Sequence variants of a nanobody against a Bacillus cytoplasmic protein

The starting design is a nanobody that sits across several strands and neighbouring loops of its target, a cytoplasmic protein from Bacillus. All structures and outcomes here come from computation, and none from experiment.

Target: MKYDYKITKYEDVDSLKIELPKEIEIVATFLEDDIQGIPIKWWLQQIDEVLNNIKEYNEFQGNLCAVQVKKEENLLVDLYSNHDPNICKIETTELRDLIEIWGQVQKNV

Starting nanobody: QLQLVESGGGLVQAGGSMRLSCAASRNIIDYLMGWHRQAPGKQRELVAKIFGQFWNYADSVKGRFTISRDNTKNTVYLQMNSLKVEDTAVYYCAADSVDTGDTYWGQGTQVTVSS

The predicted pose of the binder on its target:
């Protein structure tokens, strides 16, 4: 893993939090808020279709973020909040790893 | 360097409609475009965002406002229907560069909704 991460709990609610470096903090928003009610396999499939050369490109939108998937690099765009920054780039394999980790952590709770 | 110029604001009666335009100095395809507004004494708030084929709206304007773009004219629009006095604000166009993350703002256009 290129990026350090820390799994904690929100103090007032029984839900998990992921702490990520500032340059990819939008990924935390995506994991916590957009990956809900849809199996992790679906999200991984959107990425894997590009990594396995089934498609050159994929794009999708969750509740808050839009994601553009390219073989080397993903773009995440925060369409909901008034945060700064609203845009993040992350290596496609690193995003895939974080999604898989988040899915595993959610199963153990 | 991206320049943004808003137009189309003015005075309108409650229940009326108005269309704002935001002309960009160059192609906007690689920008996250948005409309924000600031009422007197309030914080600036998001109204709508558009990026590629994806869009989102603040809850307070859903069903009444529509964001759109014309890439051939480098222009973003905000169609405002069923206007309320609470919509009175200065409306700002914003653009975030996909490549640099830099944010650019227009000077704003006043919208005043009278009862």
């Amino acid at each position: 893993m290129k990026y350090d991460y820390k799994i904690t709990k929100y103090e007032d609610v029984d839900s998990l939090k992921i702490e990520l470096p500032k340059e990819i903090e939008i990924v935390a928003t995506f994991l916590e808020d957009d990956i809900q009610g849809i199996p992790i396999k679906w999200w991984l499939q959107q990425i894997d279709e590009v990594l396995n050369n089934i498609k050159e490109y994929n794009e999708f939108q969750g509740n808050l973020c839009a994601v553009q998937v390219k073989k080397e690099e993903n773009l995440l765009v925060d369409l909901y909040s008034n945060h700064d920054p609203n845009i993040c780039k992350i290596e496609t394999t690193e995003l895939r790893d974080l999604i898989e980790i988040w899915g595993q952590v959610q199963k153990n709770v | 360097q991206l320049q943004l110029v808003e137009s189309g604001g003015g005075l309108v009666q409650a229940g009326g409609s108005m269309r704002l335009s935001c002309a960009a100095s160059r192609n906007i395809i690689d920008y996250l475009m948005g409309w924000h507004r600031q009422a007197p004494g309030k914080q600036r708030e998001l109204v709508a965002k558009i990026f590629g084929q994806f869009w989102n709206y603040a809850d307070s304007v859903k069903g009444r406002f529509t964001i759109s773009r014309d890439n051939t004219k480098n222009t973003v629009y905000l169609q405002m229907n069923s206007l309320k006095v609470e919509d009175t604000a200065v409306y700002y166009c914003a653009a975030d560069s996909v490549d640099t993350g830099d944010t650019y703002w227009g000077q704003g256009t006043q919208v005043t909704v009278s009862s």

Residues are numbered sequentially along each chain, without an antibody numbering scheme. The binder's CDR2 lies over the target's strands and reaches the loop around target L79. CDR3 meets target L75, N86, I87 and K89, while CDR1 and the framework contribute binder L32 and L46. Each design is compared with the parent sequence, meaning the best one so far.

What happens when Q53R puts a positive charge in CDR2?

Prediction: The swap should stabilize the complex. Binder Q53 rests against target E59 and hydrogen bonds to it. Arginine keeps the packing and forms a salt bridge, so pairing opposite charges probably explains the gain. R53 enters the parent sequence.

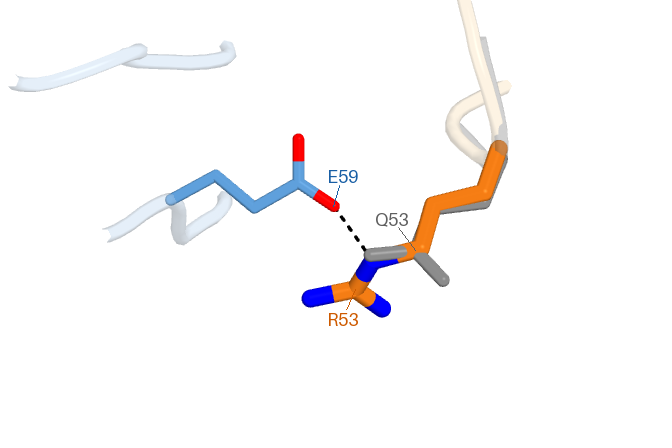
Q53R beside target E59, with the old side chain in gray, the new one in orange and the target in blue. These views use one predicted model apiece and draw its polar contacts as dashes; the description keeps to bonds found in a majority of the models.

How does S97N, in CDR3, compare?

Prediction: Stability is expected to stay about the same. Serine and asparagine both only graze target I87. Nearby, binder V98 gains contact with that isoleucine while binder D96 loses it. The parent keeps S97.

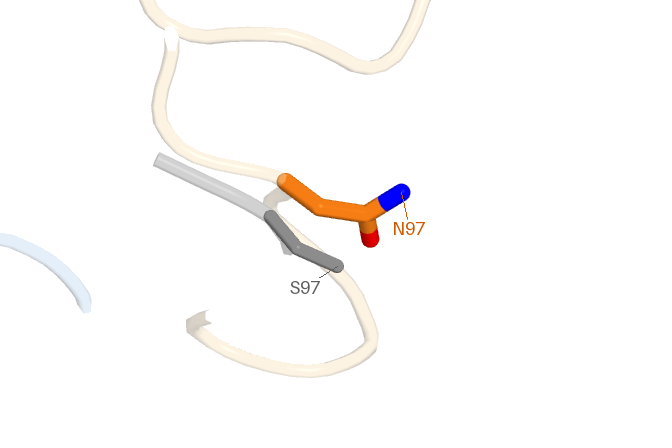
S97N, with no target residue near enough to draw.

What does W55P do, exchanging a CDR2 tryptophan for proline?

Prediction: Modelled stability is essentially unchanged. Despite its size, binder W55 merely brushes target Q61 and L79, and proline brushes only L79. CDR1 gains contacts, including a salt bridge from binder D30 to target K70, while binder L32, L46 and K49 give some up. These shifts may cancel, and W55 stays.

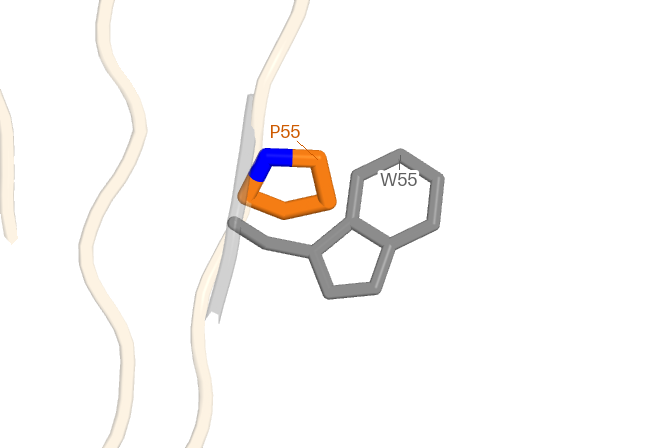
W55P, with no target residue within drawing range.

Suppose G101L adds a side chain to CDR3. What follows?

Prediction: Leucine is predicted to stabilize the complex. Glycine has no lasting contact with the target, whereas leucine lies against target I87, and covering that hydrophobic surface is the likely benefit. Target K89 meanwhile trades its salt bridge with binder D99 for a backbone hydrogen bond with binder V98. L101 is carried forward alongside R53.

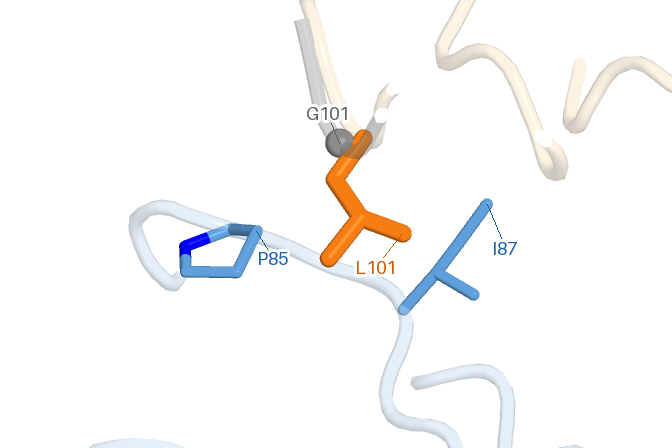
G101L with target P85 and I87.

Does it matter if L32V shortens a hydrophobic side chain in CDR1?

Prediction: Yes, this is expected to destabilize the complex. Both residues sit against target V77 and I87, so the contacts do not explain the difference. Valine may simply fill the space less well. The parent retains L32.

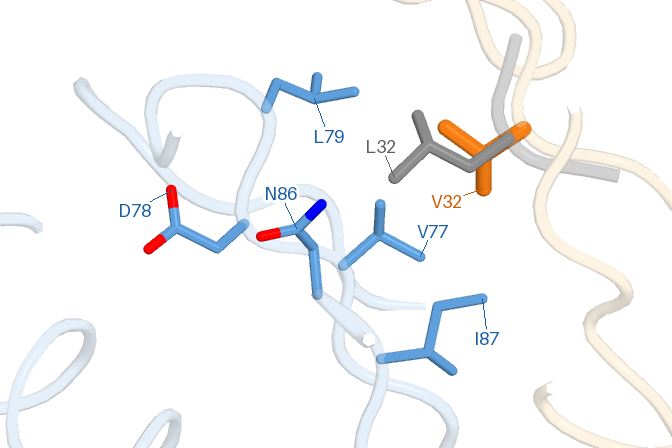
L32V among target V77, D78, L79, N86 and I87.

What about F51L, which replaces a CDR2 ring with a branched chain?

Prediction: A large destabilization is computed. Binder F51 presses against target Q68, L75 and V77, which leucine hardly reaches. Being hydrophobic is apparently not enough here without the ring's breadth. F51 stays.

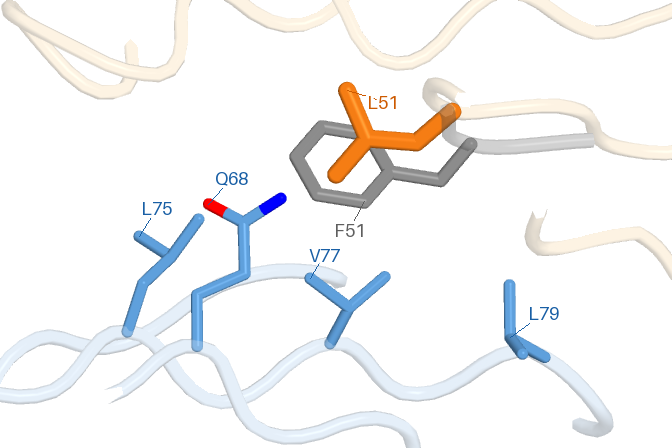
F51L facing target Q68, L75, V77 and L79.

Further along CDR2, how does F54V fare?

Prediction: It is predicted to destabilize the complex severely. Binder F54 covers target E59, F60, Q61 and A66. With valine, the binder cannot be placed reliably, so its new contacts are unknown. A small side chain presumably cannot span this stretch of strand, and the parent keeps F54.

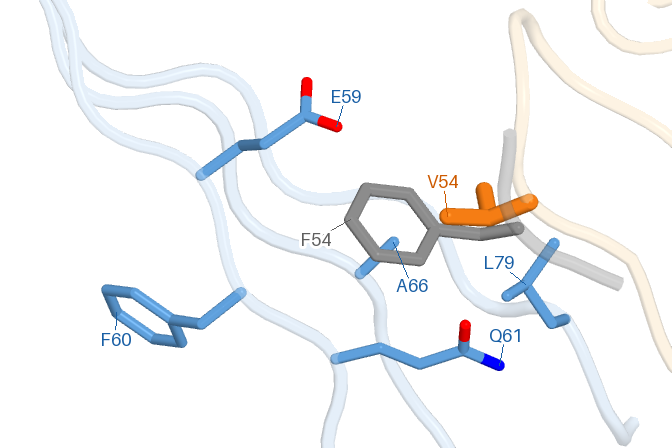
F54V with target E59, F60, Q61, A66 and L79.

What comes of D96Q, taking a CDR3 acid to a longer, neutral amide?

Prediction: The change should stabilize the complex. In the parent, binder D96 hydrogen bonds to target N86 and lies against N86 and I87. Glutamine stays on I87 but bonds to target D84, an acid that aspartate would tend to repel, which may explain the gain. Binder V98 also reaches target I87, and target K89 switches from V98 back to its salt bridge with binder D99. Q96 joins R53 and L101 in the parent sequence.

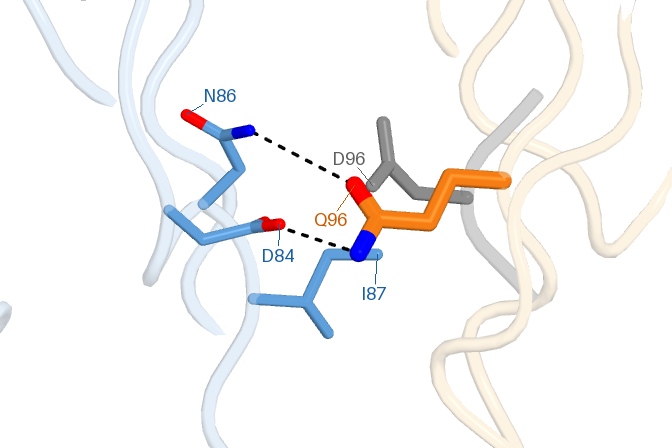
D96Q near target D84, N86 and I87.

How does the interface respond when F51Y adds a hydroxyl to the ring?

Prediction: Tyrosine is expected to destabilize the complex. It preserves the packing against target Q68, L75 and V77 and even hydrogen bonds to Q68. Elsewhere, binder R44 gains a backbone hydrogen bond with target N82, but binder Q96 loses its bond to target D84. That loss, or the cost of stripping water from the hydroxyl, may outweigh the additions. F51 remains.

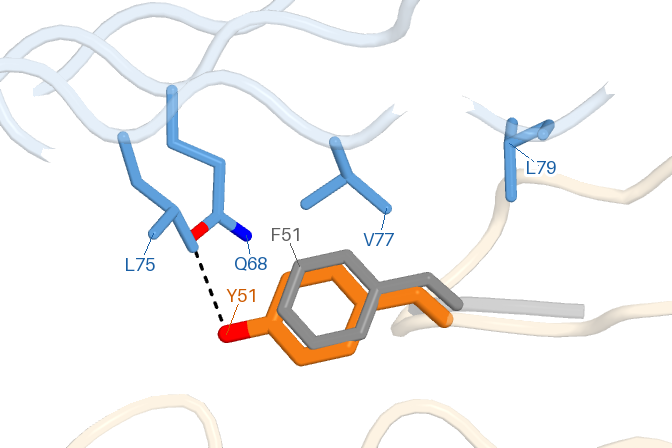
F51Y against target Q68, L75, V77 and L79.

What if L101E places an acid in CDR3?

Prediction: The modelled complex is strongly destabilized. Where leucine rests on target I87, glutamate scarcely meets it, and binder L32 loses its contact there too. Together with the glycine result, this suggests that the position needs a hydrophobic side chain. L101 is kept.

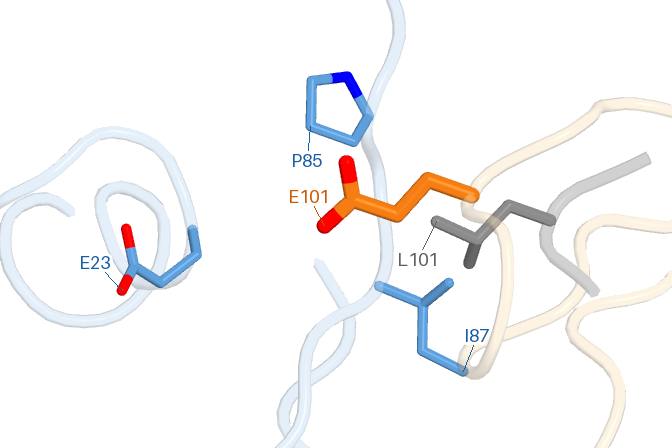
L101E with target E23, P85 and I87.

What is the effect of S97T, one extra methyl group in CDR3?

Prediction: It is computed to destabilize the complex greatly. Threonine, like serine, only skims target I87, although neighbouring binder Q96 loses its hydrogen bond to target D84. The direct contacts do not account for so large an effect. Since asparagine is tolerated, branching close to the backbone may be what disturbs the loop. S97 stays.

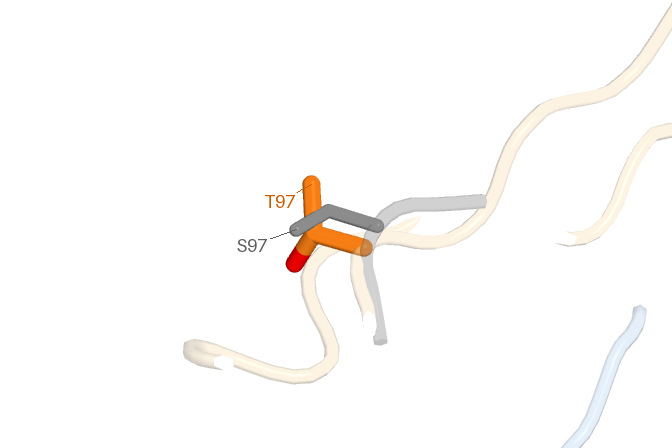
S97T, with no target residue close enough to show.

How does K49L play out, with a nonpolar residue replacing a CDR2 lysine?

Prediction: Leucine should sharply destabilize the complex. Binder K49 hydrogen bonds to target N86 and to the backbone of target D78 and S81, while lying along target L79. Leucine keeps only the L79 contact. Gains elsewhere, including a bond from binder N56 to the target L79 backbone, apparently cannot replace the lysine's network. The parent retains K49.

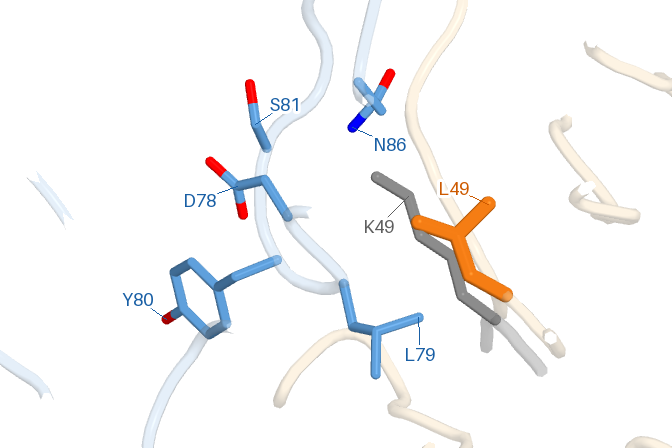
K49L beside target D78, L79, Y80, S81 and N86.

Where does W55T leave the complex?

Prediction: Threonine is predicted to destabilize it. In the current parent, binder W55 makes a backbone hydrogen bond with target Q61, and threonine does likewise. Binder R53, however, loses its packing against target E59. The effect may be indirect, since proline also removes the ring without a penalty in an earlier parent. W55 is kept.

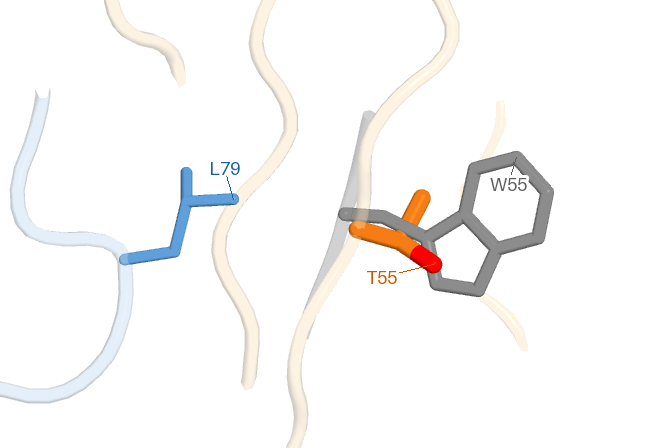
W55T near target L79.

What does reversing a charge with K49E do?

Prediction: A major destabilization is expected. No dependable bound arrangement emerges, so glutamate's contacts cannot be described. It cannot donate lysine's hydrogen bonds to target D78, S81 and N86, and their loss would fit the leucine result as well. K49 stays.

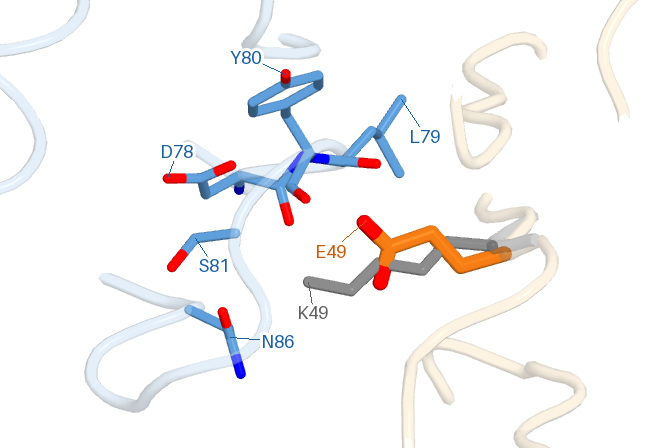
K49E overlaid on the parent's bound position, with target D78, L79, Y80, S81 and N86.

And if R53G removes a CDR2 side chain altogether?

Prediction: Glycine should destabilize the complex. Arginine's packing and salt bridge with target E59 disappear, and no persistent contact takes their place. This agrees with the charge pairing inferred from Q53R, and R53 remains.

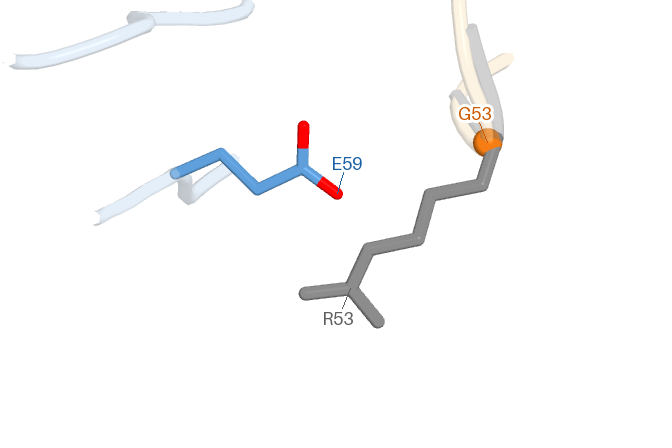
R53G next to target E59.

How does the design with F51V compare with the parent sequence?

Prediction: Valine is computed to destabilize the complex heavily. The ring that covers target Q68, L75 and V77 is gone, and the binder's placement becomes too uncertain to assign contacts. As with leucine, insufficient reach is the probable cause. F51 is retained.

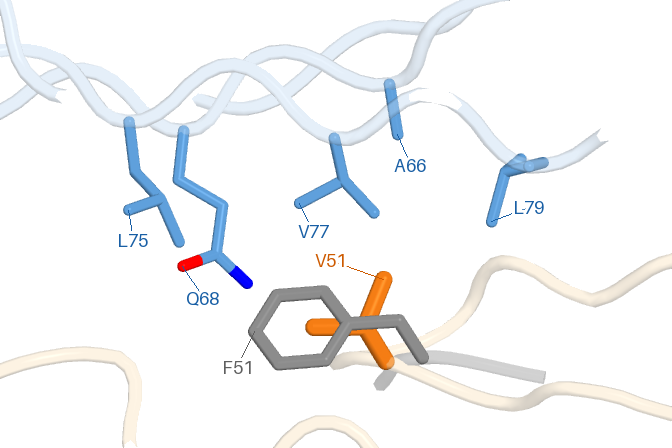
F51V with target A66, Q68, L75, V77 and L79.

The best design in the series is Q53R+D96Q+G101L. It is predicted to form a far more stable complex than the starting design, with moderate confidence in the modelled interface.

Its sequence: QLQLVESGGGLVQAGGSMRLSCAASRNIIDYLMGWHRQAPGKQRELVAKIFGRFWNYADSVKGRFTISRDNTKNTVYLQMNSLKVEDTAVYYCAAQSVDTLDTYWGQGTQVTVSS

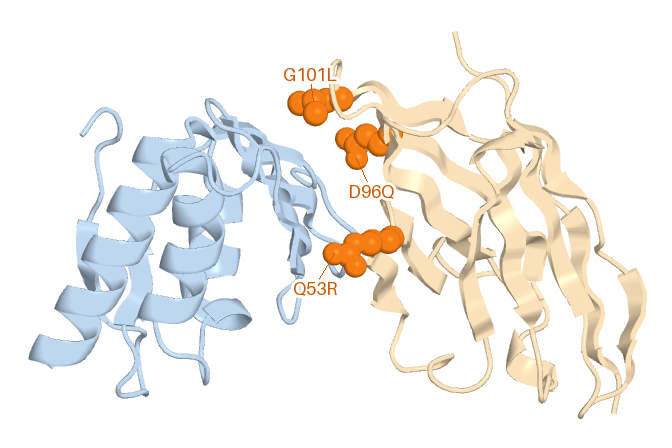
The whole final complex, with the target in pale blue, the binder in pale orange and the side chains changed by Q53R+D96Q+G101L as orange spheres.

The predictions favor a binder that lays phenylalanines 51 and 54 across the target's strands, with a lysine at 49 donating hydrogen bonds to target D78, S81 and N86. They favor leucines at binder positions 32 and 101 around target I87. They also reward partners for the target's acids: arginine at 53 for E59, and glutamine at 96 for D84.

The binder swaps to avoid are smaller aliphatic residues at 32, 51 or 54, tyrosine at 51, leucine or glutamate at 49, glycine at 53 and glutamate at 101. Threonine is also disfavored at 55 and 97, even though the side chains at those positions have little direct contact with the target.